Side-chain variants of a minibinder against a Methanocella protein

The target was a pyridoxamine 5'-phosphate oxidase family protein from Methanocella. The starting design was a helical minibinder of 83 residues, and how it sat on the target could not be predicted with confidence. All structures and outcomes here were computed rather than measured, with binding judged from the modelled interfaces.

Target sequence: MMPGTRFLPELNTEEMHRLLDDVRVGRLGLNDEPQPYIVPTDFGFKDGLIYIHSPAEGKKTALARKDPHVCFEVDRYNDDVTEYQSIIIRGDIEEVLDVAEKREAMRLMAKKAVRSGGWKAHANGGTGMGSITVFKIHIKEMTGIKSPNGGHP

Starting design: SRPDISKEEIDEYLRNPNLKADPWFAVGFLLTYLDQKARELLENPDSPEAEEARRDIRDIALQIARRLGVSLETVVEMARQFL

A model of the two together, with the target as the first chain:
Amino acid sequence: MMPGTRFLPELNTEEMHRLLDDVRVGRLGLNDEPQPYIVPTDFGFKDGLIYIHSPAEGKKTALARKDPHVCFEVDRYNDDVTEYQSIIIRGDIEEVLDVAEKREAMRLMAKKAVRSGGWKAHANGGTGMGSITVFKIHIKEMTGIKSPNGGHP
Amino acid sequence: SRPDISKEEIDEYLRNPNLKADPWFAVGFLLTYLDQKARELLENPDSPEAEEARRDIRDIALQIARRLGVSLETVVEMARQFL
Repeated sequence: MMPGTRFLPELNTEEMHRLLDDVRVGRLGLNDEPQPYIVPTDFGFKDGLIYIHSPAEGKKTALARKDPHVCFEVDRYNDDVTEYQSIIIRGDIEEVLDVAEKREAMRLMAKKAVRSGGWKAHANGGTGMGSITVFKIHIKEMTGIKSPNGGHP
Repeated sequence: SRPDISKEEIDEYLRNPNLKADPWFAVGFLLTYLDQKARELLENPDSPEAEEARRDIRDIALQIARRLGVSLETVVEMARQFL
């Protein structure tokens, strides 16, 4: 290593998949000219795809239908931010229409929520009870970094 | 791989006051439990285990209905979107 060069270690594929499996909430970035729109969301990861759910109406759903080019970010860190990992995904979002795929996505996200301590308070009035839209993100590019000493909080 | 979700874990989450923030996770719990019991219900429908599973499924659906302030029929209609 040449002096004066500083790089954070990169996550390998196994480490990235483990982070995607373990962390409940990610951040979805959507185009909304002139400023990007970022929204936290529960997600599932299976077979190389990111699954999210959204109300059938709303800004997240409207923007996703308008422009499928998205980014998705997932991270975890300890309280003093000395151990951390993060992933940035660039990809295309698509509405899931197949009933069996929708069911599997919801099952995946629900099981993840149960196991990650989903009793903690968060905002009311999220998803309504009428109908639900499920999206999947096709990953075009995935990169990850970690803290210098192994990264896992 | 991850272990199956127990009835007790589902009951704990259904008692969670934040369930209203995402009612579709409540339906997801029901679907997950159904998937876990599907083999017993189909292959040994008269067994004591199948009877217990049917009681637990009804109880989960009723708890969801109470938490969401809706009828059992509404819970079934929400679940049908995934069947």

Each mutation was made in the binder and compared with the baseline, the best design up to that point.

1. The binder with E9D roughly matched the baseline in predicted binding. The mutation shortened an acidic side chain in helix 1 while keeping its charge. Neither design could be placed reliably on the target, so their contacts could not be compared, and E9 was kept.

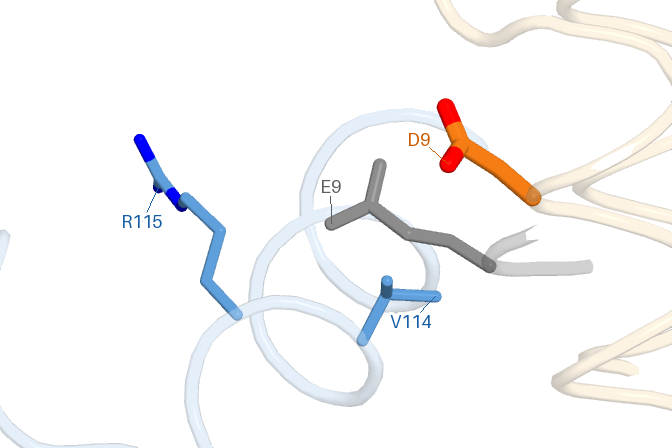
E9D with target V114 and R115, showing the old side chain in gray, the new one in orange and the target residues in blue. Throughout, dashed lines are the polar contacts of just the one model drawn; only those that persist from model to model count as bonds in the text.

2. Once T32Y was introduced, the design became a weaker binder in the prediction. A small, branched side chain in helix 2 gave way to a large phenolic ring. The added bulk may have been hard to accommodate, but with both placements uncertain the cause remained open. T32 stayed.

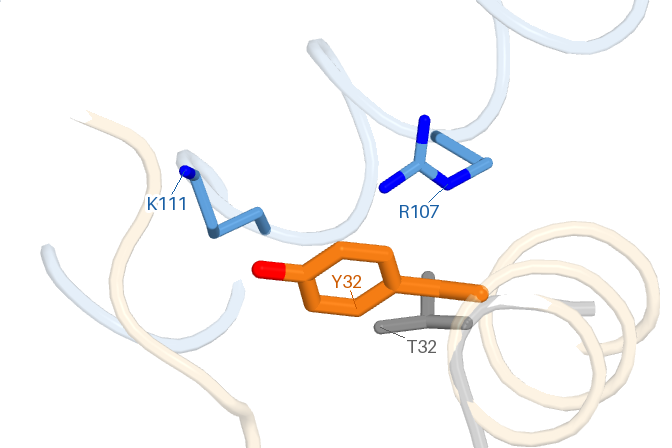
T32Y with target R107 and K111.

3. F82Y weakened predicted binding. It added a hydroxyl group to an aromatic ring in helix 4, which can be costly if the group is buried without a hydrogen-bond partner. There was still no dependable interface against which to check that idea, and F82 was retained.

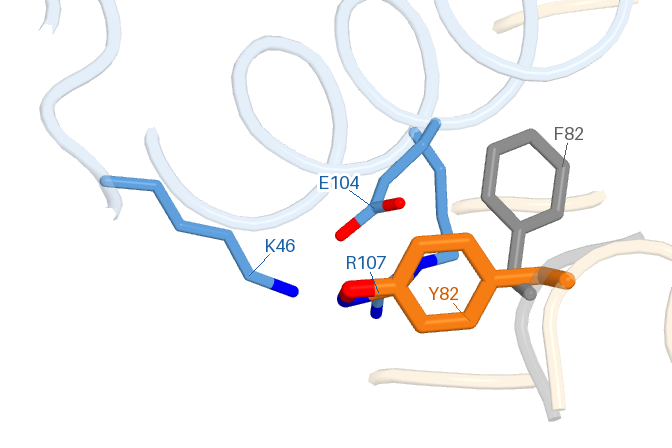
F82Y with target K46, E104 and R107, the old binder laid onto the new pose.

4. The binder with F29V was predicted to outbind the baseline. It now took up a definite position, with V29 in helix 2 just grazing target A110 and V114. The phenylalanine ring had perhaps been too large to let the binder settle against this target helix. F29V was carried forward.

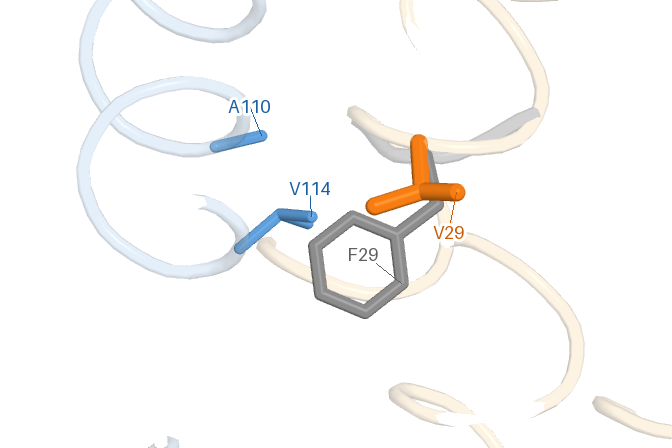
F29V with target A110 and V114.

5. Once K20R was introduced, modelled binding became neither tighter nor weaker. This loop position made no lasting contact with the target as either lysine or arginine, so exchanging one positive side chain for another probably left the interface undisturbed. The baseline kept K20.

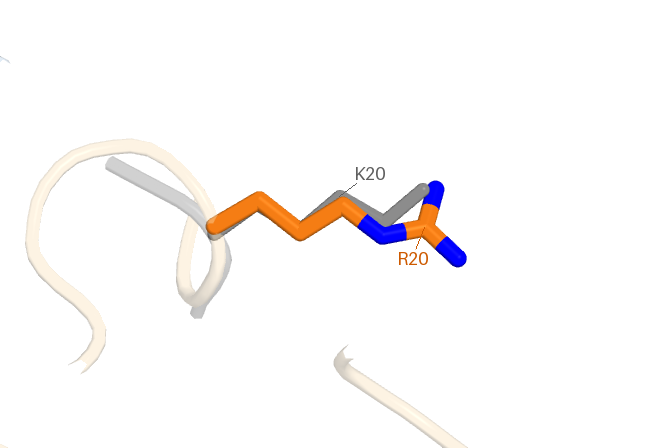
K20R, with no target residue close enough to be drawn.

6. F25L greatly improved predicted binding. In helix 2, F25 had lain against target D42, H53, M106, M109 and A113, whereas L25 rested only on the helical residues M109, A110 and A113. Binder V29 now packed against target A110 and binder T32 against target R107, although binder D35 lost its salt bridge to R107. The smaller leucine probably let helix 2 seat more closely along its length. F25L joined F29V in the baseline.

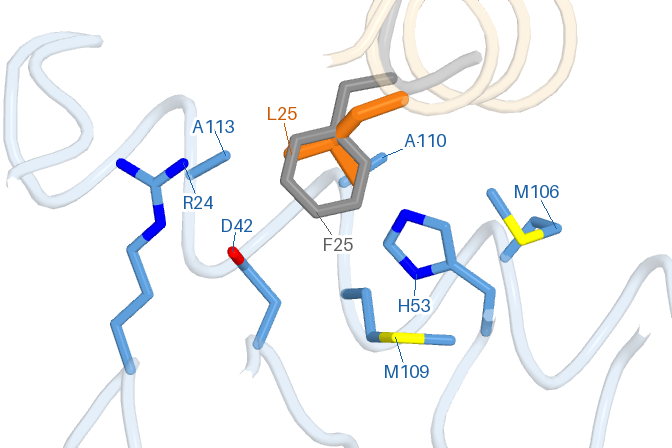
F25L with target R24, D42, H53, M106, M109, A110 and A113.

7. The binder with E9Y underperformed the baseline in the prediction. E9 had formed a salt bridge with target R115, while the uncharged tyrosine only brushed target V114. The backbone of binder P3 and D4 also lost its hydrogen bonds to R115. This suggested that the glutamate helped hold the arginine where the binder's N-terminal loop could reach it. E9 was kept.

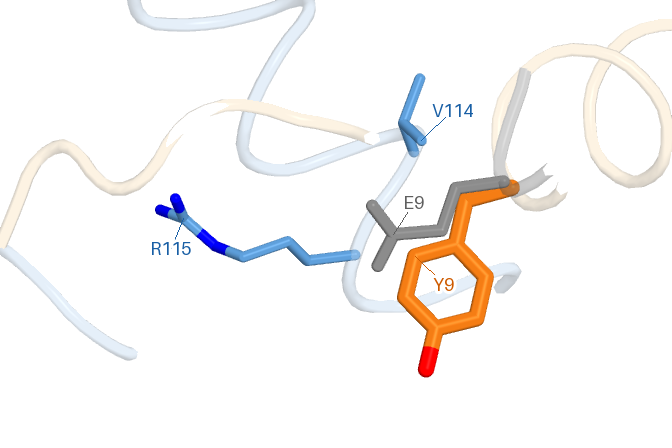
E9Y with target V114 and R115.

8. Once R2H was introduced, the design was expected to bind about as tightly as before. R2, in the N-terminal loop, had rested on target D21 and hydrogen-bonded to its backbone, but lay near the like charge of target K112. H2 touched target D21, K111 and R115, with a hydrogen bond to R115 and a backbone hydrogen bond to K111. The two arrangements appeared to be of similar value, and R2 stayed.

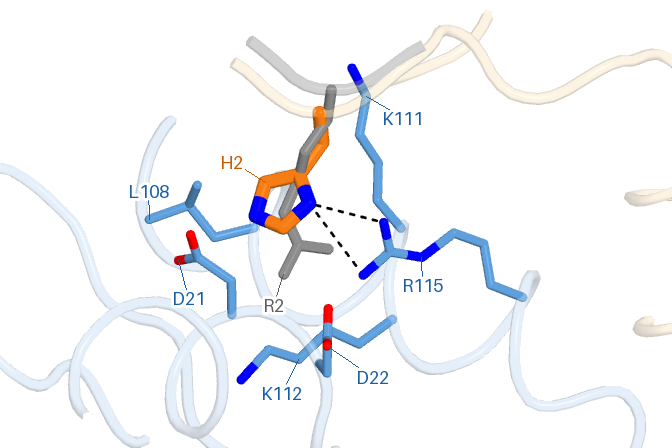
R2H with target D21, D22, L108, K111, K112 and R115.

9. R2I had essentially no effect on predicted binding. Isoleucine gave up the contacts with target D21, lay against target K111 and K112, and made a backbone hydrogen bond to K111. Binder P3 lost its backbone hydrogen bond to target R115. Relief of charge repulsion and the new contacts may have offset the losses. The baseline was unchanged.

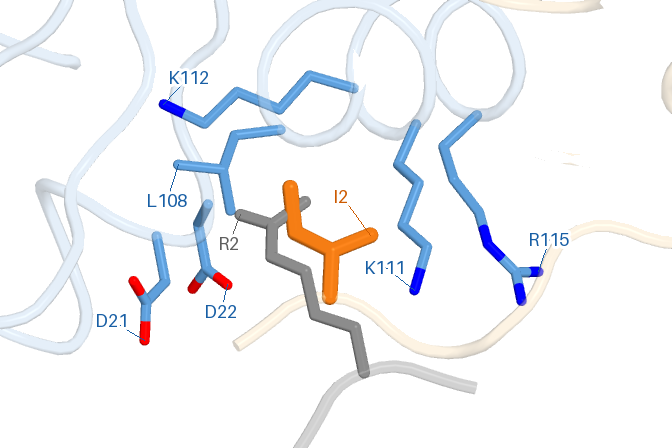
R2I with target D21, D22, L108, K111, K112 and R115.

10. The binder with W24R fell far below the baseline in predicted binding. W24, in helix 2, had packed against target M129, S131 and I132 and hydrogen-bonded to the backbone of G128. Arginine lay against target H53, S54, P55 and I132, hydrogen-bonding to H53 and the backbone of G125 and G126. Binder D22 lost its hydrogen bond to H53, and binder Q81 switched its hydrogen bond from the backbone of target G130 to that of I132. Binder L25 and D35 gained contact with target D42 and R103, respectively. These new interactions apparently could not replace the fit of the indole ring against the target loop, and W24 was retained.

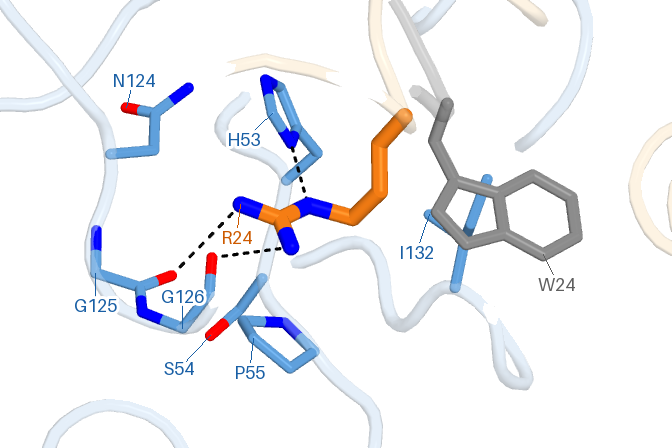
W24R with target H53, S54, P55, N124, G125, G126 and I132.

11. Once Y13V was introduced, predicted binding became weaker. From helix 1, Y13 had covered target A113, V114 and G118, while valine met V114 and W119. Binder N18 and L19 gained backbone hydrogen bonds to target W119, and L19 also packed against it. However, binder V29 and T32 lost their packing against target A110 and R107. The tyrosine therefore seemed to help keep helix 2 seated, and it stayed in the baseline.

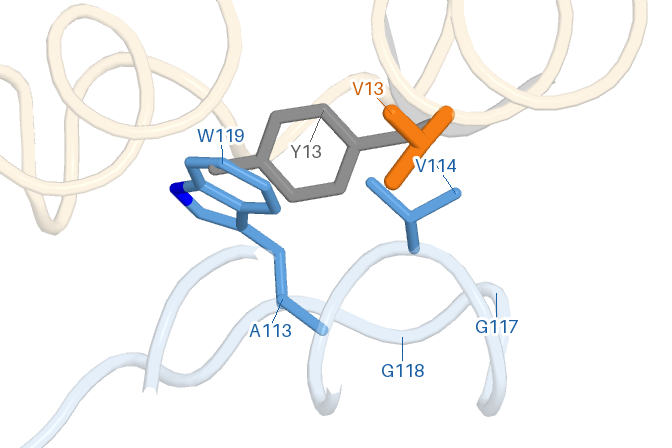
Y13V with target A113, V114, G117, G118 and W119.

12. A21S left computed binding about the same. The loop alanine had rested on target A123, whereas the more polar serine only skimmed target G126 and T127. Neither contact appeared to contribute much, and A21 was kept.

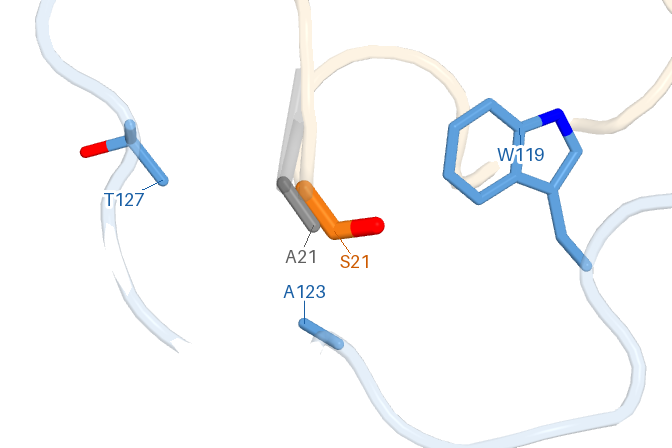
A21S with target W119, A123 and T127.

13. The binder with P17A outperformed the baseline in predicted binding. The loop proline had scarcely reached target W119. Alanine settled against target G118, and the neighbouring binder residue N16 gained a hydrogen bond to the backbone of target G117. Removing the proline ring may have freed the loop to approach these glycines, which have no side chains to shield their backbone. P17A was added to the baseline.

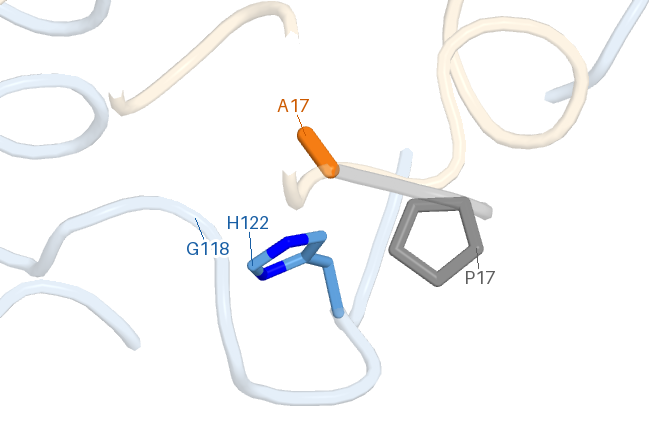
P17A with target G118 and H122, the old binder laid onto the new pose.

14. Once W24S was introduced, the design was predicted to be a weaker binder. Serine kept contact with target I132 but lost the packing against M129 and S131 and the hydrogen bond to the G128 backbone. Together with W24R, this suggested that the site favored a broad ring with a hydrogen-bond donor over either a short polar or a long charged side chain. W24 remained.

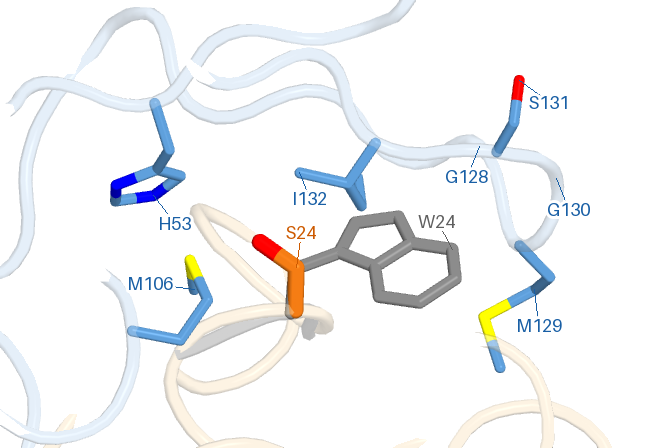
W24S with target H53, M106, G128, M129, G130, S131 and I132.

15. L83Y made no appreciable difference to predicted binding. The C-terminal leucine had lightly touched target V99 and R103, and tyrosine packed more fully against R103. Binder D35 gained packing and a salt bridge with target R107, but binder V29 lost its packing against target A110. The gains and the loss seemed to cancel, and L83 was kept.

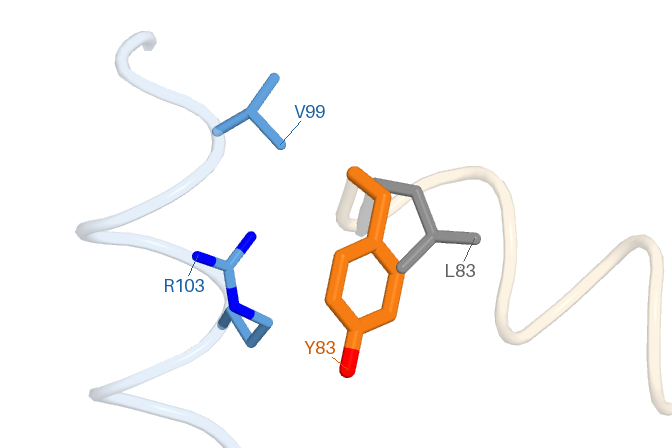
L83Y with target V99 and R103.

16. The binder with E12L about matched the baseline in modelled binding. E12, in helix 1, had made only glancing contact with target G117 and W119, while leucine lay against G117. The position was perhaps too peripheral for the added packing to matter, and the mutation was not carried forward.

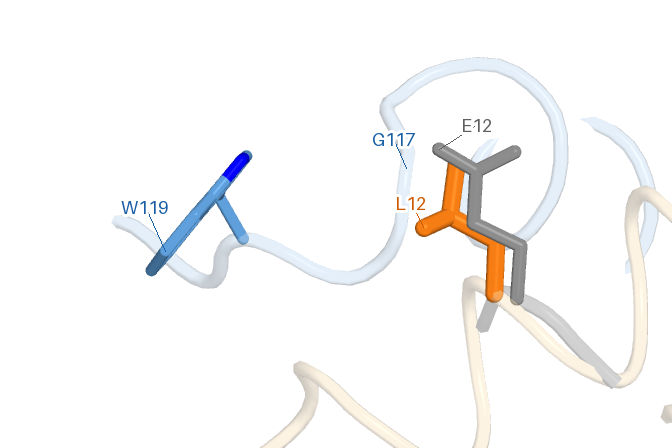
E12L with target G117 and W119.

The best design overall was design 13, carrying P17A/F25L/F29V. It was predicted to bind far better than the starting design, and its interface was modelled with confidence.

Final design: SRPDISKEEIDEYLRNANLKADPWLAVGVLLTYLDQKARELLENPDSPEAEEARRDIRDIALQIARRLGVSLETVVEMARQFL

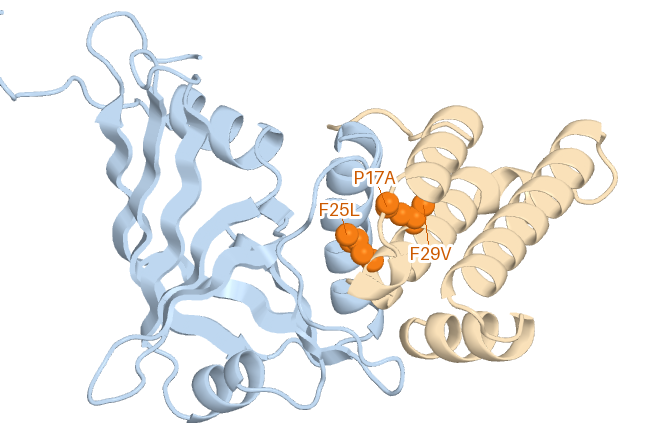
The whole final complex, with the target in pale blue, the binder in pale orange and the side chains that differ from the start as orange spheres.

The predictions favored a binder that laid helix 2 closely against the target helix bearing M109, A110, A113 and V114. At binder positions 25 and 29 this called for modest aliphatic side chains, leucine and valine, rather than phenylalanine. Position 24 faced the target loop around M129 and favored a large ring, with tryptophan supplying both packing and a hydrogen bond to the target backbone. Binder P23, V70 and M78 also gathered around target M129, although they were never varied.

Around this core, the predictions favored an acidic residue at binder position 9 to pair with target R115, tyrosine at 13 to cover target A113, V114 and G118, and alanine rather than proline at 17. Binder T32 lay against target R107 and K111, and binder F82 against target K102, R103, M106 and I132. Tyrosine was disfavored at both positions, though it was tried only while the binder's placement was uncertain. Binder positions 2, 12, 20, 21 and 83 tolerated the mutations tried without benefiting from them. The chief things to avoid, on these predictions, were extra bulk where the two helices met, loss of the charge at position 9, and removal of the aromatic rings at positions 13 and 24.